Student: How does a nanobody grip a surface where acidic side chains lie among aromatic and aliphatic ones? Burying a charge costs water contacts, while exposed greasy groups favor being covered.

Tutor: That is the problem at this site on a bacterial DUF427 domain-containing protein. All the structures and outcomes we discuss are computed, not measured.

Student: The target sequence is MRATFNGQTLAESDATVVVEGNHYFPPESVDWELLEATDTHTTCPWKGVASYWSVADAGPEAKDVAWAYPDPKDAAKEITNHVAFWRGVVVEP

The starting nanobody is QVQLVESGGGSVQAGGSLRLSCAASGYTSRINILGWFRQAPGKEREGVAALSTKDGSTYYADSVKGRFTVSLDNAKNTVYLQMNSLKPEDTALYYCAALLAAYFSGIKAESFLYWGQGTQVTVSA

This is the structural model for those sequences.
Amino acid sequence: MRATFNGQTLAESDATVVVEGNHYFPPESVDWELLEATDTHTTCPWKGVASYWSVADAGPEAKDVAWAYPDPKDAAKEITNHVAFWRGVVVEP
Amino acid sequence: QVQLVESGGGSVQAGGSLRLSCAASGYTSRINILGWFRQAPGKEREGVAALSTKDGSTYYADSVKGRFTVSLDNAKNTVYLQMNSLKPEDTALYYCAALLAAYFSGIKAESFLYWGQGTQVTVSA
């Protein structure tokens, strides 16, 4: 499984966890140098609080395109710090 | 990658002081929280103190409030833990850790992605 933005690989792993149709990439498979944390956060009733990242220096279409749960609720512990992507990020085998 | 190297551990008598240092290298601009954890023999690793690299906010465990101070030298990418009024129960292996998320609700080890190897602190009665 590979996550790309404008042809740039953000994450690649064969060990993603699928939750609610999203591929969650192990934190060690993520290129964190390409991601800039934002103040955006959302709350899922059973996963907990999601934190967000943008692709660094890539304009407004790259804002908040990645999320993870650094401190998930018990039901989502298996995806702790695993990163999912949306919007302009292509996620494909 | 980010690498963290702790130093400044050692042996002191109760009531003494130590200052721990953690030098961060690699892609340090992505770090939003630097924290100190400790693990005593036979116990779980626990959060001690943390500092936001963005706004300077600090967090302390109740057991160390008023005795320990966390601080950051941005020019050296180094976080410090000043430990005063040390007690035998402060004896532990002390770890530096880094968290990359900008939002953070508590000092939990599982949230932190990068870890140092630890530095031993021993406080004798």

Numbering runs sequentially along each chain, with no antibody scheme. What happens in the first trial, the binder substitution L113->S?

Tutor: The variant is predicted to bind much more weakly. In the binder's CDR3 loop, L113 rests against the target's P27, W32 and N81, and with serine no reliable pose emerges. A small polar group probably cannot cover that largely nonpolar patch.

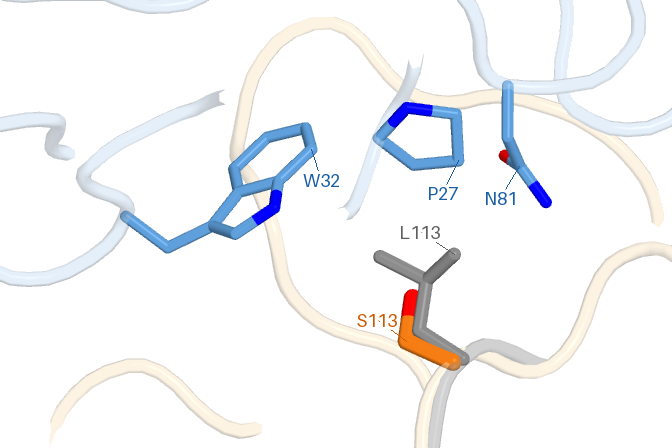
L113->S is overlaid on the earlier pose near P27, W32 and N81, with the old side chain gray, the new one orange and target residues blue. Dashes in these pictures mark polar contacts in a single prediction; the discussion ignores those that don't recur across predictions.

Student: What about Y103->K, also in CDR3?

Tutor: The modelled interface deteriorates sharply. Y103 lies against the target's H41 and V49, whereas the lysine variant has no dependable placement. A flexible, charged chain seems a poor stand-in for the phenol ring.

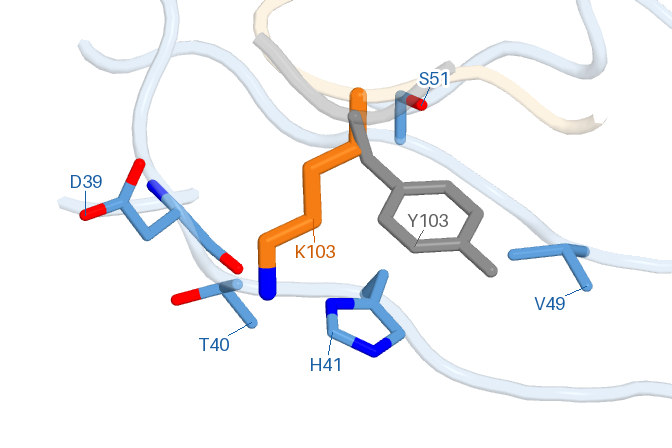
Y103->K is overlaid on the earlier pose near target D39, T40, H41, V49 and S51.

Student: And F112->S?

Tutor: The modelled interaction gets far weaker. F112 only grazes the target's N81, yet serine leaves the docking uncertain. So little contact does not explain the loss; the ring may support the shape of CDR3.

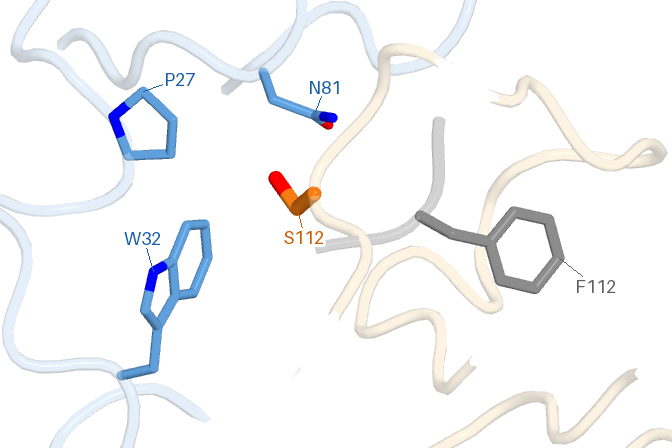
F112->S is overlaid on the earlier pose near target P27, W32 and N81.

Student: How does E110->D fare?

Tutor: It is predicted to bind more tightly and becomes the running best. Both residues hydrogen-bond to the target's N81 through their backbone. The side chain keeps its charge and loses a methylene, but the unchanged contact does not reveal why that helps.

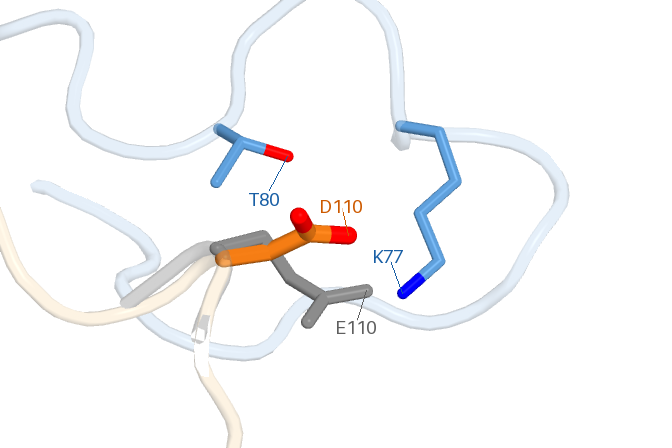
E110->D is shown with target K77 and T80.

Student: With D110 in place, what does K108->V do?

Tutor: The modelled interface improves, so V108 is carried forward. The binder's lysine packs against the target's D71 and forms a salt bridge with it; valine keeps only the packing. An exposed salt bridge can be worth little once desolvation and lost flexibility are paid for, which may be the case here.

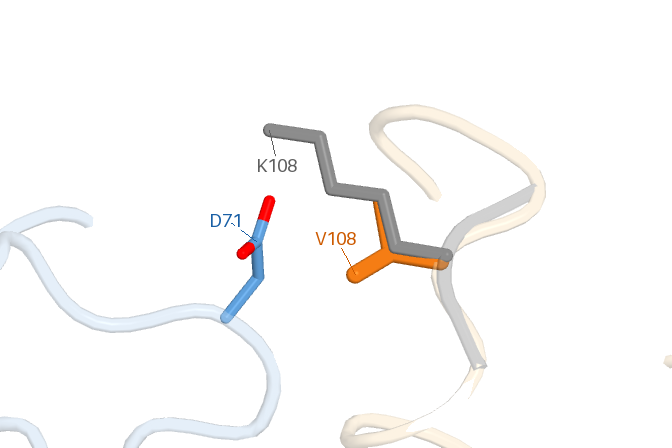
K108->V is shown with target D71.

Student: What comes of Y103->F?

Tutor: This variant is predicted to bind far more weakly than the running best. Tyrosine's fit against the target's H41 and V49 gives way to an uncertain pose. Only the hydroxyl is removed, which suggests that it matters, although the contacts identify no hydrogen-bond partner for it.

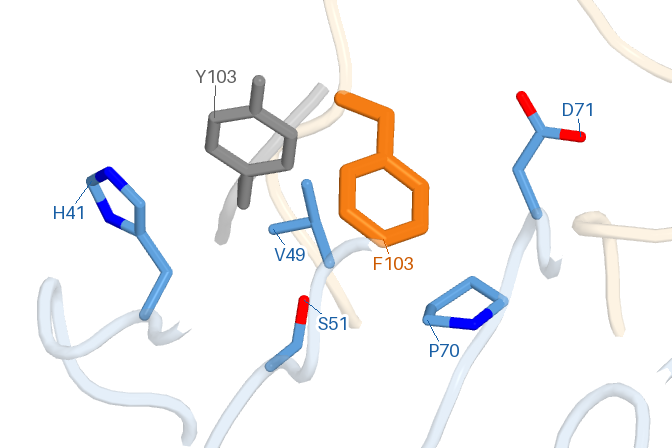
Y103->F is overlaid on the earlier pose near target H41, V49, S51, P70 and D71.

Student: Over in CDR1, what about Y27->E?

Tutor: The modelled interaction gets much weaker. In the running best, the binder's Y27 leans on the target's W32 and E33, but the glutamate variant finds no convincing position. Placing a carboxylate beside E33 plausibly brings repulsion.

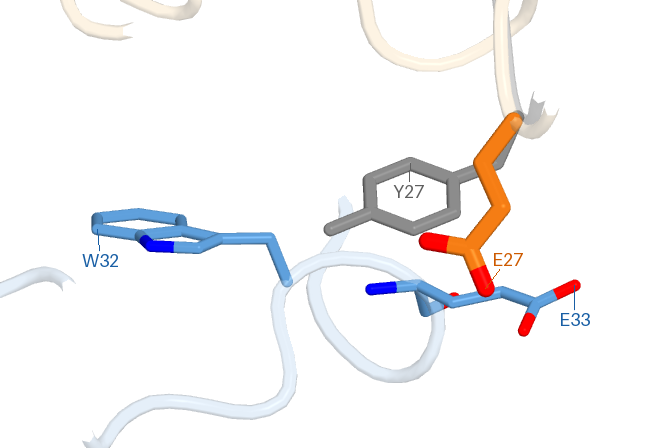
Y27->E is overlaid on the earlier pose near target W32 and E33.

Student: And F112->E?

Tutor: The modelled interface deteriorates badly. Phenylalanine's light touch on the target's N81 is replaced by no trustworthy arrangement at all. Serine and glutamate both remove a hydrophobic ring, consistent with a role in holding the loop together.

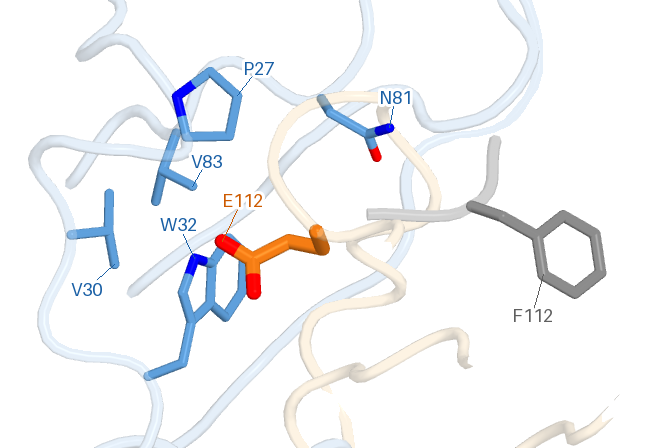
F112->E is overlaid on the earlier pose near target P27, V30, W32, N81 and V83.

Student: What does Y114->F give?

Tutor: The modelled interaction gets stronger, and F114 joins the running best. Either ring merely brushes the target's W32, so the contacts do not account for the gain. Losing the hydroxyl might make this end of CDR3 easier to bury.

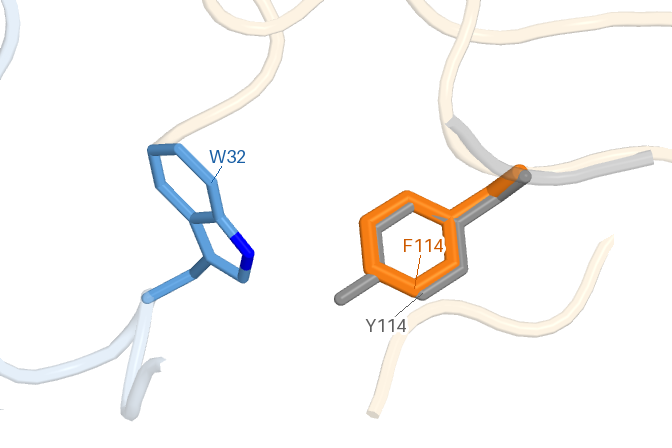
Y114->F is shown with target W32.

Student: How about L100->I?

Tutor: The design is predicted to bind much more weakly. Like leucine, isoleucine packs against the target's W32, and the binder's A101 even gains contact with the target's P70. Those contacts do not explain the drop. Branching closer to the backbone may alter the fit against the indole ring.

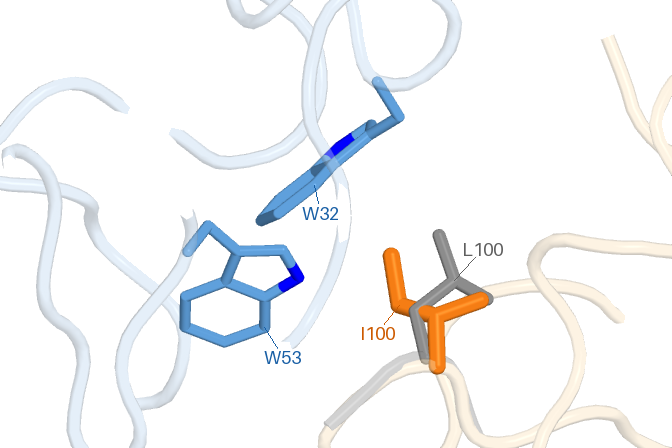
L100->I is shown with target W32 and W53.

Student: What follows from R30->L in CDR1?

Tutor: The modelled interaction gets weaker. The binder's R30 hydrogen-bonds to the backbone of the target's E33 and L35 while packing on E33. Leucine touches W32 and E33 but cannot make those bonds, and the binder's Y27 loses contact with W32. Nonpolar packing apparently does not repay the lost polar anchoring.

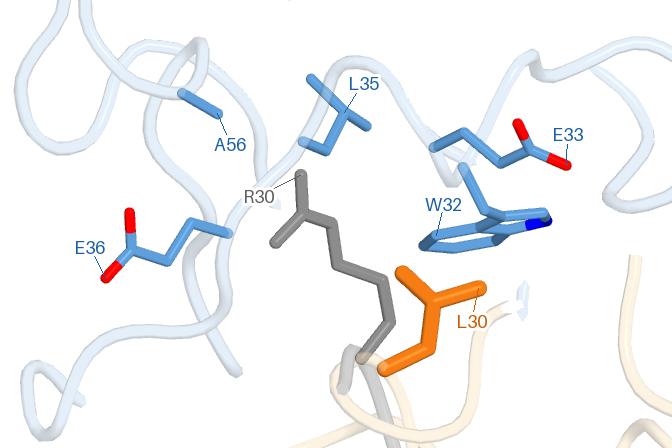
R30->L is shown with target W32, E33, L35, E36 and A56.

Student: And Y103->D?

Tutor: Here the modelled interface deteriorates greatly. Tyrosine covers the target's H41 and V49, while aspartate yields no settled pose. A short, charged group probably offers neither the reach nor the surface of tyrosine.

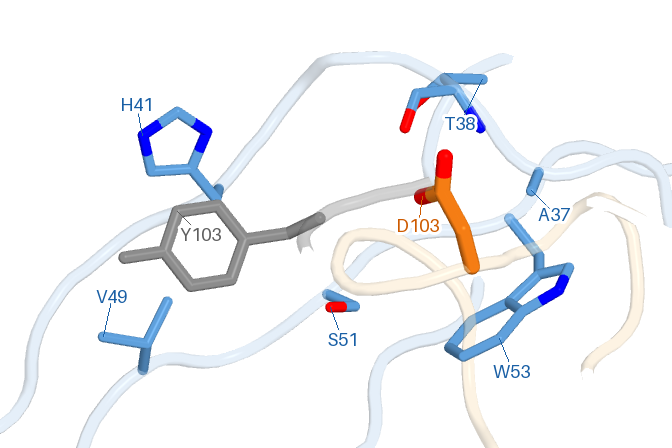
Y103->D is overlaid on the earlier pose near target A37, T38, H41, V49, S51 and W53.

Student: What happens with L100->F?

Tutor: It is predicted to bind far more weakly. Phenylalanine still meets the target's W32, but the binder's V108 loses its contact with the target's D71. The larger ring may displace the loop. Taken with isoleucine, this suggests that position 100 depends on leucine's shape as well as its hydrophobicity.

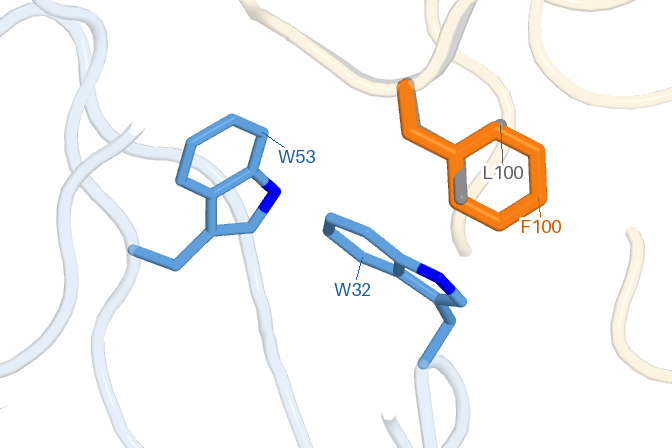
L100->F is shown with target W32 and W53.

Student: And Y103->P?

Tutor: The modelled interaction becomes much weaker. The packing on the target's H41 and V49 gives way to a doubtful placement. Proline also restricts the backbone, but what it shares with lysine, phenylalanine and aspartate is the lack of a complete phenol group, the likeliest common cause.

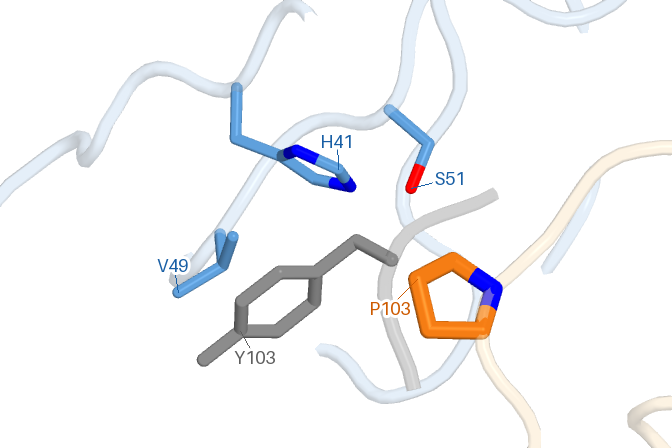
Y103->P is shown with target H41, V49 and S51.

Student: How does F114->L turn out?

Tutor: The modelled interface deteriorates severely. F114 has only marginal contact with the target's W32, yet the leucine variant cannot be placed with confidence. Since tyrosine and phenylalanine both support a pose, an aromatic ring may help organize the base of CDR3.

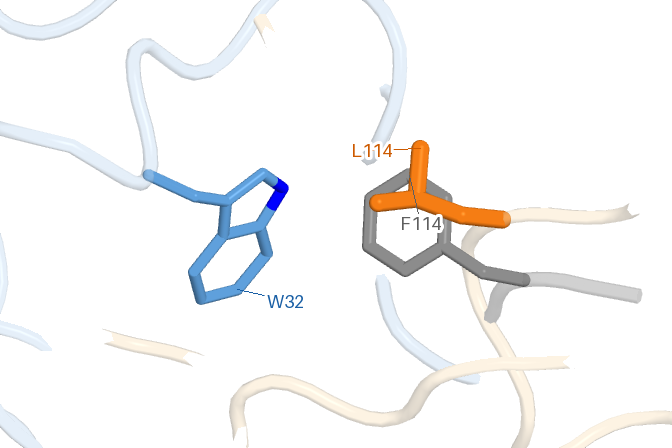
F114->L is shown with target W32.

Student: What about Y27->V together with I107->L?

Tutor: The pair is predicted to bind more tightly, and both substitutions are kept. The binder's V27 retains contact with the target's E33 but gives up W32. Meanwhile the binder's framework residue Q1 gains packing on W32 and hydrogen bonds to the backbone of the target's V30 and W32. At CDR3 position 107, neither residue touches the target consistently. Valine may make room for Q1 without adding glutamate's charge, but neither substitution appears alone, so neither can take the credit.

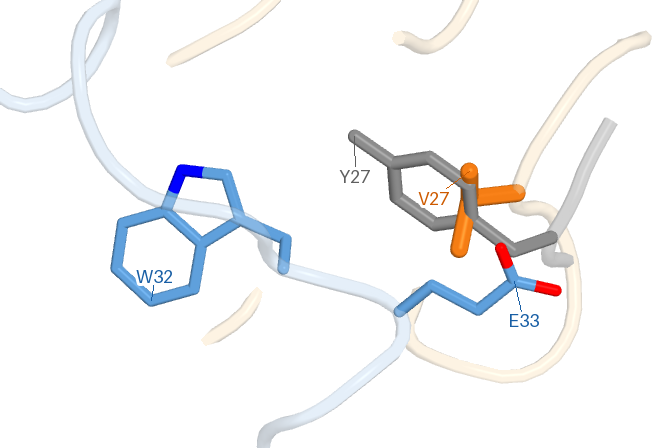
Y27->V is shown with target W32 and E33.

Student: Which design is best overall?

Tutor: That last one, carrying Y27->V, I107->L, K108->V, E110->D and Y114->F. It is predicted to bind far more tightly than the starting nanobody, with a confidently modelled interface.

Its sequence is QVQLVESGGGSVQAGGSLRLSCAASGVTSRINILGWFRQAPGKEREGVAALSTKDGSTYYADSVKGRFTVSLDNAKNTVYLQMNSLKPEDTALYYCAALLAAYFSGLVADSFLFWGQGTQVTVSA

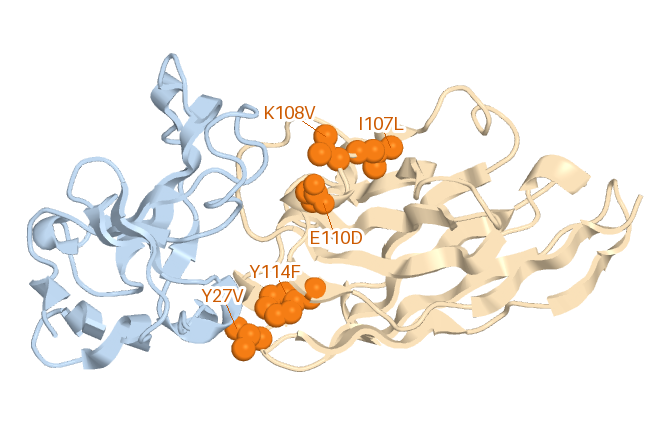
The final complex has the target in pale blue, the binder in pale orange and the side chains that differ from the start as orange spheres.

Student: So what does this target want from a binder?

Tutor: The predictions favor leucines at binder positions 100 and 113 against the target's W32, tyrosine at 103 against H41 and V49, and arginine at 30 bonding to the backbone of E33 and L35. They also favor phenylalanine at 112 and 114, perhaps as loop supports, valine over lysine at 108, and aspartate over glutamate at 110.

Other modelled contacts, not tested on their own, join binder Q1 to target V30 and W32, binder A101 to target W53, binder S105 to target D71, and binder S111 to target P70 and N81.

The predictions argue against an acid at binder position 27, the polar replacements tried at 112 and 113, and losing the ring at 114. Even conservative substitutions at 100 and 103 are best avoided.